Researcher: The target is Peptidase S1 from unclassified Alkalinema, with the sequence: MIFKVFSQNFPRIHPAILPLGLCLSSWVSLSFPAQAQSMFEDATLNPGFTSTELRGLSGGNTTLKSIAGRSETATGSCLGYTDADPDHTLKLNTAFGYLRLQVNSNIDTTMVVRGPGGTWCNDDFNDRNAGIEGEWQPGDYRVWIGNHSRNQTAPYTLKVTTQR

The starting minibinder is: EKFFKLSKEEFQKVLSFAKKNKNNKKLKFLDPGDSNFPAGFFVFRVNFDDDDDKYIEFAQDPDGKGFYFRFYEKKQ

Predicted starting complex, target first:
């Protein structure tokens, strides 16, 4: 049902070969491995929130400058490339006197955040990875994670933490 | 079992689709923790219709230049 909608968007990714071999699969006899984790998750940060880690892939052909509507912000330059759609949305149900968003990836990352009070970009928080920290108002924030090059795609984690 | 090639553009379109549909309850976009691809690949899984036993894995090789997909169905 939903797979038909997926297949209409990606016609080469079609189960025509899969139905011919339907019910064939590898069953791996396992010790219990690490659990699968959702990608591009949103988060709601309630009072008492301490830390979470979100996952995604950076990349795309949309400039952070175009998403931000400017080339610089108080937290840094709006550099690099991402998708037009945000990677994460954060809903802050309270003010946080300190909150840090910190990207971890093996490539140079960039970030733009849009929400209450404006737009914040960064590309050099911790060597090559982007981050934004400080005092945050309540509200809804959209987060885009990007790369300096439009030709790169890389996995990242986004640490969202109240711990200094 | 075999995995199929994607272009970089096709792989990026799958990622854009995932971001646009992350709130659709009939789709799950996962970092699987373990996968059916060789070690060092970055892997991204899509489950459909709340069926944890049927999914597509999309993968990027360690140098970031090759992109692939594979269907998987767990035998009953």
């Amino acid at each position: 049902m939903i797979f038909k909608v997926f297949s209409q968007n990606f016609p080469r990714i079609h189960p025509a070969i899969l139905p011919l071999g339907l019910c064939l699969s590898s069953w791996v006899s396992l010790s219990f491995p690490a659990q699968a984790q959702s990608m591009f998750e949103d988060a709601t940060l309630n009072p008492g929130f301490t830390s979470t880690e979100l996952r995604g892939l950076s990349g795309g052909n949309t400039t952070l400058k175009s998403i931000a509507g400017r080339s610089e912000t108080a937290t840094g330059s709006c550099l690099g490339y991402t998708d037009a759609d945000p990677d994460h949305t954060l809903k802050l149900n309270t003010a946080f006197g300190y909150l840090r968003l910190q990207v971890n990836s093996n490539i140079d990352t960039t970030m733009v955040v849009r929400g209450p009070g404006g737009t914040w970009c960064n590309d050099d928080f911790n060597d090559r990875n982007a981050g934004i920290e400080g005092e945050w108002q309540p509200g809804d924030y959209r987060v885009w994670i990007g790369n300096h090059s439009r030709n790169q795609t890389a996995p990242y984690t986004l640490k969202v933490t109240t711990q200094r | 079992e075999k995995f199929f090639k994607l272009s970089k553009e096709e792989f990026q379109k799958v990622l854009s689709f995932a971001k646009k549909n992350k709130n659709n309850k009939k789709l799950k976009f996962l970092d699987p923790g373990d996968s059916n691809f060789p070690a060092g690949f970055f892997v991204f899984r899509v489950n459909f219709d709340d069926d944890d036993d049927k999914y597509i894995e999309f993968a990027q090789d360690p140098d970031g230049k090759g992109f692939y997909f594979r269907f998987y169905e767990k035998k009953q």

Modeller: Every structure and effect described here rests on a computer prediction of the interface, not on measurement.

Researcher: The binder's Phe29, in its first strand, shares a backbone hydrogen bond with target Met39. What happens with glutamine in place of Phe29?

Modeller: Predicted affinity decreases sharply, and the mutant cannot be placed reliably on the target. Glutamine could make the same backbone bond, so the aromatic ring may be what keeps this strand in position.

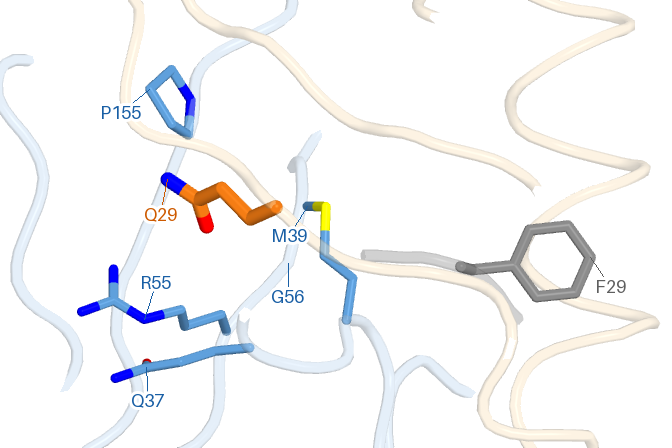
Glutamine (orange) in place of Phe29 (gray), overlaid on the earlier pose, with target Gln37, Met39 and Arg55 in blue. Here and below, any dashes link polar atoms that lie close in one sampled model; the discussion ignores those that don't recur across predictions.

Researcher: Glu10, in the binder's helix, forms a salt bridge with target Arg12. How about serine in place of Glu10?

Modeller: Predicted affinity is essentially unchanged, and the substitution is not kept. The binder shifts and serine finds no lasting partner, which suggests the salt bridge is dispensable.

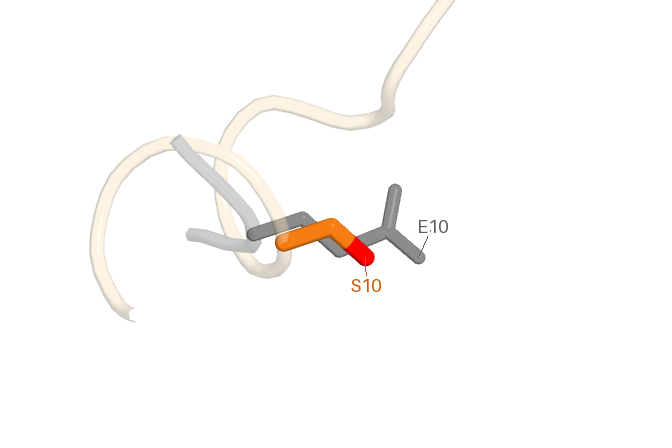
Serine in place of Glu10, with the old binder overlaid on the new pose.

Researcher: Take phenylalanine in place of Val14 with tryptophan in place of Phe44. The old residues rest against target Phe10 and Met39, respectively.

Modeller: The pair is computed to be neutral and is dropped. Both contacts persist and the tryptophan also reaches target Pro155, but the binder moves, losing backbone bonds to target Gln37 and Met39. Gains and losses may cancel.

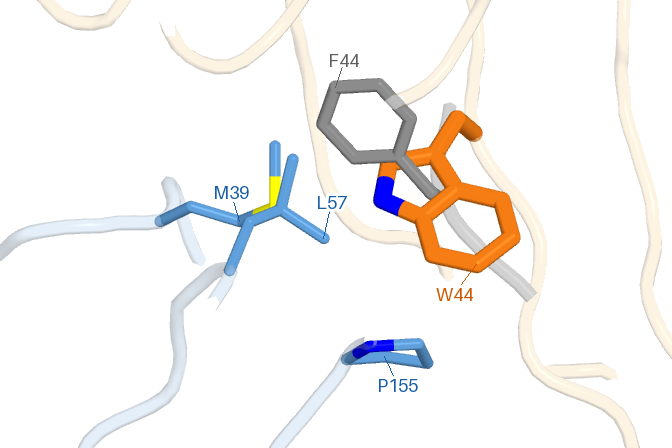
Tryptophan in place of Phe44, beside target Met39, Leu57 and Pro155.

Researcher: The binder's loop residue Asp31 lies against target Arg55 in a salt bridge and shares a backbone bond with target Gln37. What does asparagine in place of Asp31 do?

Modeller: Predicted affinity increases, and this becomes the working design. Asparagine gives up the salt bridge, keeps the other contacts and adds packing against target Met39. A neutral amide may sit more easily than a charge beside that nonpolar side chain.

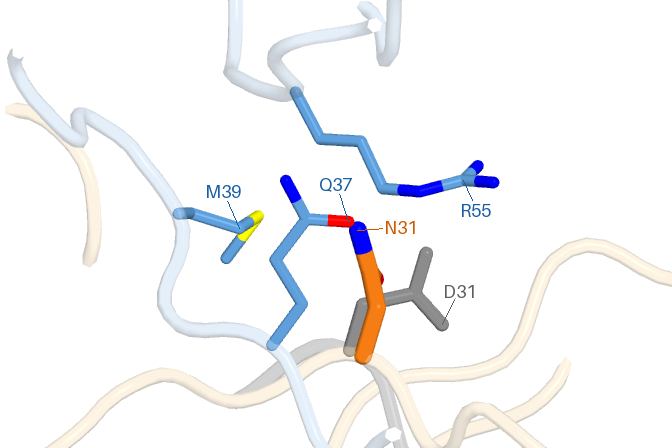
Asparagine in place of Asp31, with target Gln37, Met39 and Arg55.

Researcher: The binder's Lys19 now reaches from the helix to target Phe40, Leu57 and Asp83, bonds to the backbone of Leu57 and Gly59, and pairs with Asp87. Binder Gly33, in a loop, shares a backbone bond with target Gln35. What about tyrosine in place of Lys19 and glutamine in place of Gly33?

Modeller: Together they are computed to be very unfavorable, leaving no dependable binding arrangement. Losing lysine's charge near the acidic residues or glycine's flexibility could each be responsible.

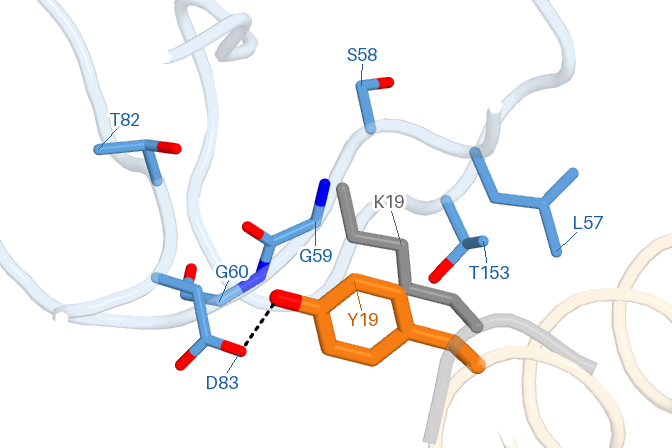
Tyrosine in place of Lys19, near target Leu57, Gly59, Asp83 and Thr153.

Researcher: And tryptophan in place of Lys19, with leucine in place of Phe17? That helix phenylalanine touches target Phe6, Asn9 and Phe10.

Modeller: Predicted affinity decreases steeply, and again no trustworthy complex emerges. Tryptophan cannot form lysine's salt bridge, and leucine offers the target's rings less surface, but their effects cannot be separated.

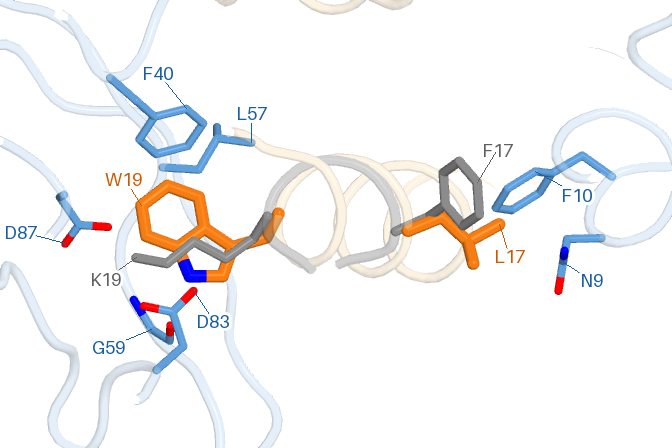
Tryptophan in place of Lys19 and leucine in place of Phe17, overlaid on the earlier pose, with target Phe10, Phe40, Asp83 and Asp87.

Researcher: Back at the binder residue whose backbone bonds to target Met39, how does arginine in place of Phe29 fare?

Modeller: It is computed to be strongly unfavorable. In a shifted pose, arginine bonds to the backbone of target Gln37 and Tyr156 and lies against Met39 and Arg55. Repulsion from target Arg55 may contribute, though the glutamine result points to the missing ring as a shared cause.

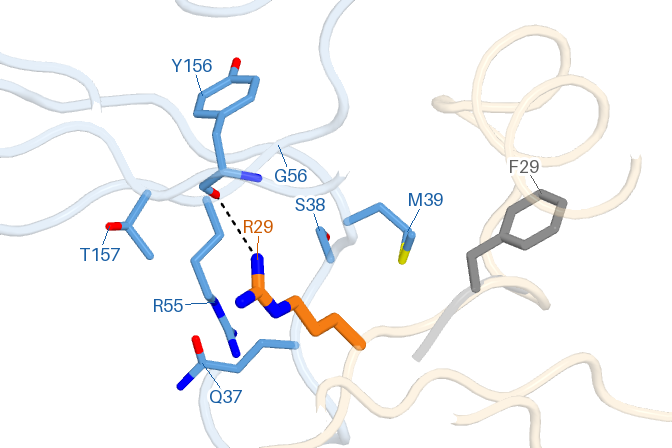
Arginine in place of Phe29, with the old binder overlaid on the new pose, near target Gln37, Met39, Arg55 and Tyr156.

Researcher: Binder Ala18, in the helix, grazes target Leu57, while binder Leu30, in the first strand, rests on target Ser38. What comes of leucine in place of Ala18 and alanine in place of Leu30?

Modeller: The combination is computed to be favorable, and both join Asn31 in the working design. Each new residue only brushes its old partner. Elsewhere, binder Leu15 gains target Ala154 and Pro155, and binder Phe29 gains target Phe40, although binder Leu27 leaves target Ile2. The benefit may be indirect, and neither substitution can be credited alone.

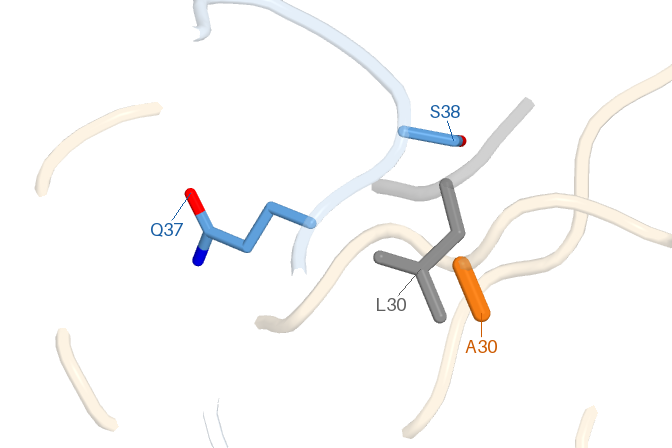
Alanine in place of Leu30, beside target Gln37 and Ser38.

Researcher: Consider tryptophan in place of Leu6 and aspartate in place of Tyr72. The loop leucine touches target Ile13, while the tyrosine, in the fourth strand, now has no stable contact.

Modeller: There is a large decrease in predicted affinity. Neither new residue holds a contact, and the binder shifts, losing a hydrogen bond and a salt bridge to target Arg12. Tryptophan may fit poorly, or aspartate may unsettle the strand.

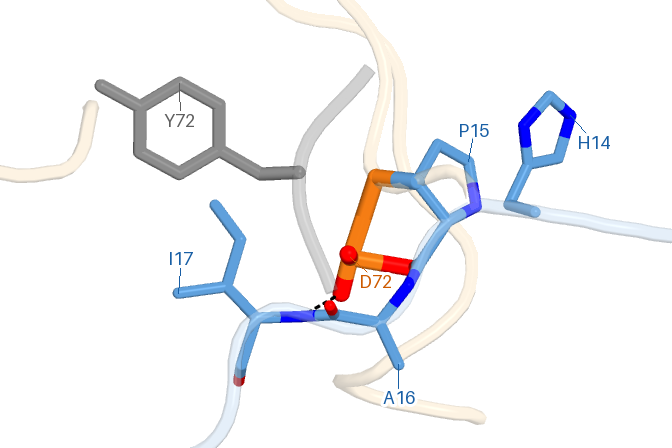
Aspartate in place of Tyr72, with the old binder overlaid on the new pose, near target His14, Pro15, Ala16 and Ile17.

Researcher: Phe48, in the binder's second strand, nestles among target Ile2, Phe3 and Phe6. What about leucine in place of Phe48?

Modeller: Predicted affinity decreases greatly. The pose changes, and leucine reaches only target Phe3. It is still hydrophobic, but probably lacks the broad face needed to span this cluster.

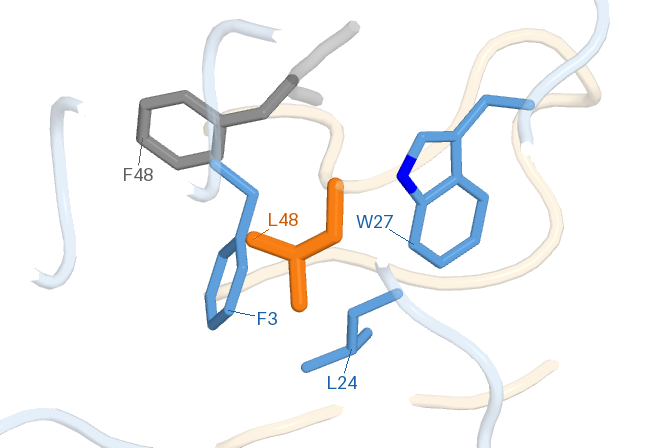
Leucine in place of Phe48, with the old binder overlaid on the new pose, near target Phe3, Leu24 and Trp27.

Researcher: What of glutamate in place of Lys19 with asparagine in place of Lys74? The former lysine still pairs with target Asp87, and the latter, in a loop, has no regular partner.

Modeller: This mutant is computed to be highly unfavorable. Glutamate lies against target Leu57, Asp83 and Thr153, but loses the backbone bonds and brings negative charge close to Asp83 and Asp87. The asparagine makes no steady contact, so repulsion is the likelier cause, though it is not isolated.

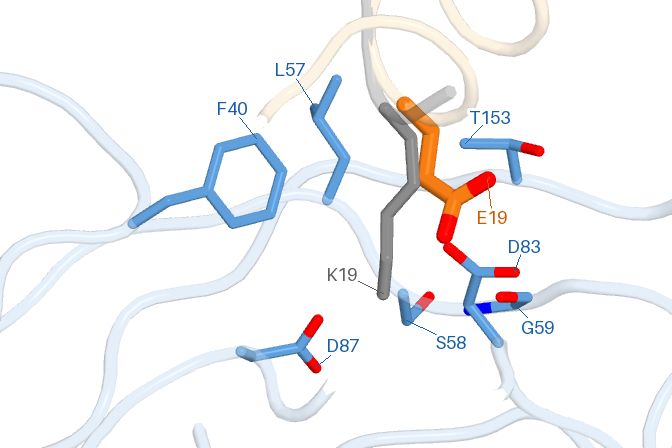
Glutamate in place of Lys19, with target Leu57, Asp83, Asp87 and Thr153.

Researcher: In the binder's second strand, Phe42 contacts target Met39, Arg55, Pro155, Tyr156 and Thr157. How does leucine in place of Phe42 compare?

Modeller: Predicted affinity decreases markedly. Of those partners leucine retains only Pro155, and the neighboring binder Val43 loses its backbone bond to target Arg55. The ring seems to fill a space that leucine cannot.

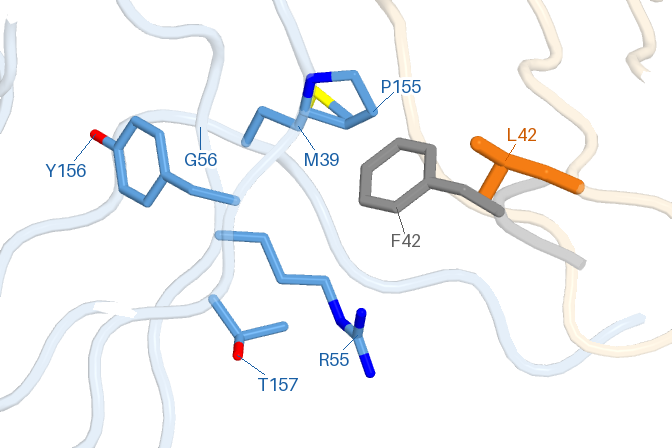
Leucine in place of Phe42, among target Met39, Arg55, Pro155, Tyr156 and Thr157.

Researcher: On the binder's helix, Ser16 hydrogen-bonds to target Thr153, and Lys20 has no persistent contact. What follows from isoleucine in place of Ser16 and arginine in place of Lys20?

Modeller: Predicted affinity holds about level, so the working design stays. The pose shifts, with isoleucine skimming target Asn151 and Thr153, and arginine just reaching target Asn61. Serine's hydrogen bond appears not to be essential.

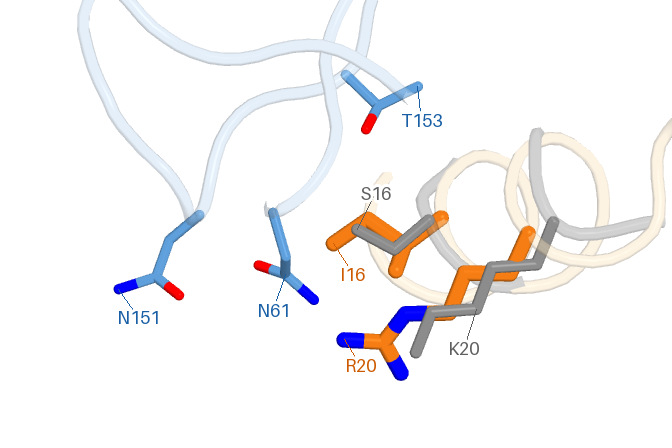
Isoleucine in place of Ser16 and arginine in place of Lys20, near target Asn61, Asn151 and Thr153.

Researcher: Phe69, in the binder's fourth strand, leans on target Ile13. What does tyrosine in place of Phe69 bring?

Modeller: It is computed to be unfavorable. Tyrosine keeps that contact and bonds to the backbone of target Arg12, but the binder moves: its Lys5 loses a bond to the same arginine, and its Ile56 leaves target Ile13. Accommodating the hydroxyl may cost more than the new bond returns.

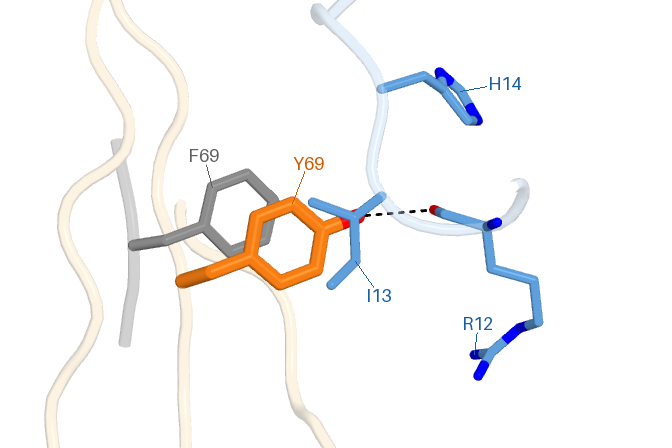
Tyrosine in place of Phe69, beside target Arg12, Ile13 and His14.

Researcher: Suppose glutamate in place of Lys2 accompanies leucine in place of Phe48. The loop lysine has no fixed partner, while the phenylalanine spans target Ile2, Phe3 and Phe6.

Modeller: A steep decrease in predicted affinity follows. Glutamate only grazes target Cys23, and leucine again keeps just target Phe3. Since that leucine is very unfavorable alone in the predictions, it probably explains the loss.

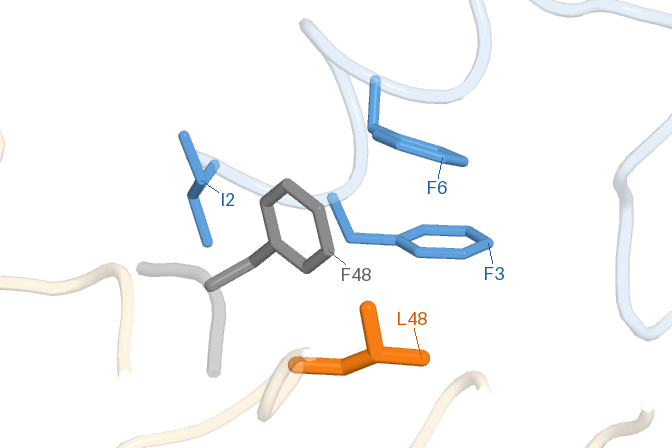
Leucine in place of Phe48, with target Ile2, Phe3 and Phe6.

Researcher: The binder's loop residue Pro62 lightly touches target Asn106. What about leucine in place of Pro62?

Modeller: That is computed to be very unfavorable. Leucine has no lasting contact, and packing elsewhere on target Arg55, Ala154 and Pro155 thins, despite a regained backbone bond to Met39. The local contacts do not explain so large an effect; proline may hold the loop in shape.

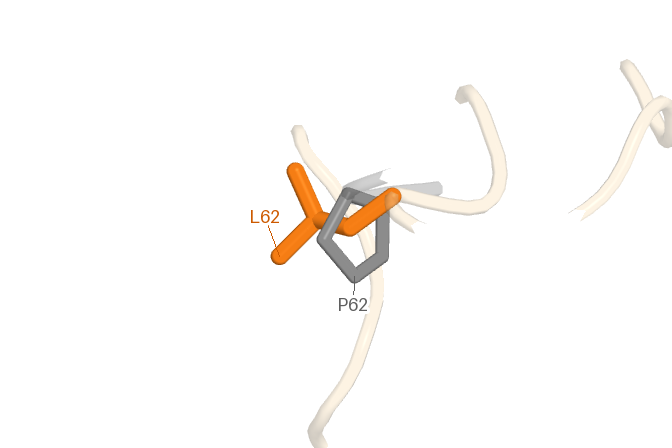
Leucine in place of Pro62, with no target residue near enough to show.

Researcher: Gln12, in the binder's helix, lies against target Thr153 and bonds to its backbone. How does tyrosine in place of Gln12 turn out?

Modeller: Predicted affinity decreases substantially. The binder shifts, the hydrogen bond disappears, and tyrosine makes only glancing contact with target Ile107, Gln152 and Thr153. A flexible amide probably meets that backbone better than a rigid ring.

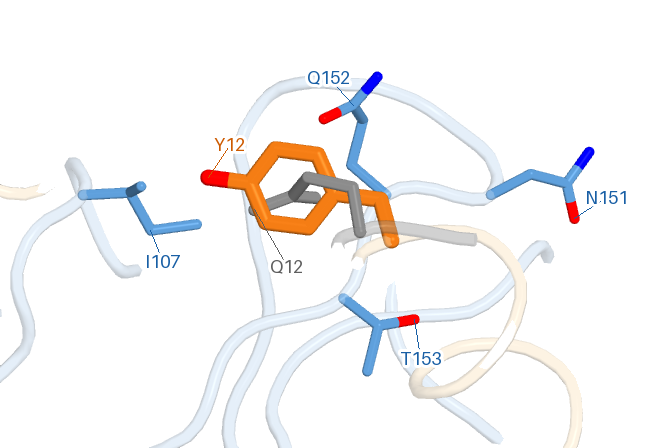
Tyrosine in place of Gln12, near target Ile107, Asn151, Gln152 and Thr153.

Researcher: Which design comes out best overall?

Modeller: The working design with leucine in place of Ala18, alanine in place of Leu30 and asparagine in place of Asp31. Its predicted affinity is far above the starting design's, and its interface is modelled with confidence.

Its sequence is: EKFFKLSKEEFQKVLSFLKKNKNNKKLKFANPGDSNFPAGFFVFRVNFDDDDDKYIEFAQDPDGKGFYFRFYEKKQ

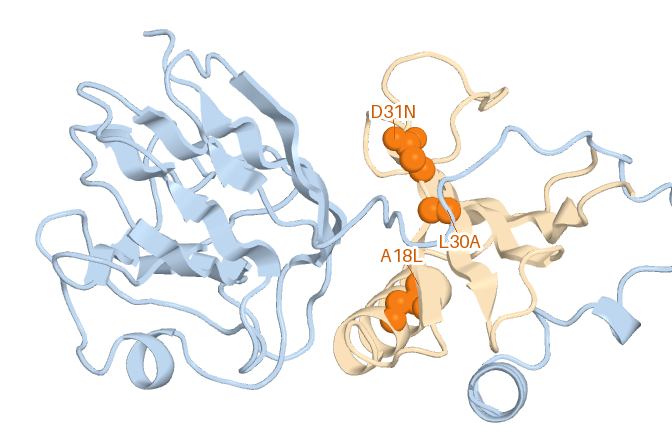
The whole final complex, with the target pale blue, the binder pale orange and the substituted side chains as orange spheres.

Researcher: What does this target want from a binder?

Modeller: The predictions favor aromatic rings on its hydrophobic patches: binder Phe48 against target Ile2, Phe3 and Phe6, binder Phe42 between target Met39 and Pro155, and binder Phe29 beside target Met39 and Phe40. Against target Ile13, they prefer phenylalanine to tyrosine at binder position 69.

They also favor binder Gln12 at the backbone of target Thr153, and a loop proline at binder position 62. Binder Lys19 appears to suit the acidic patch at target Asp83 and Asp87, though every mutant there carries a second substitution.

The computed gains come from neutral asparagine at binder position 31 and from leucine at 18 paired with alanine at 30. None has a firm contact in the final complex, so they may help their neighbors settle. The predictions argue against shrinking binder Phe42 or Phe48 to leucine, making position 29 polar, or placing like charges beside target Arg55 or the acidic patch.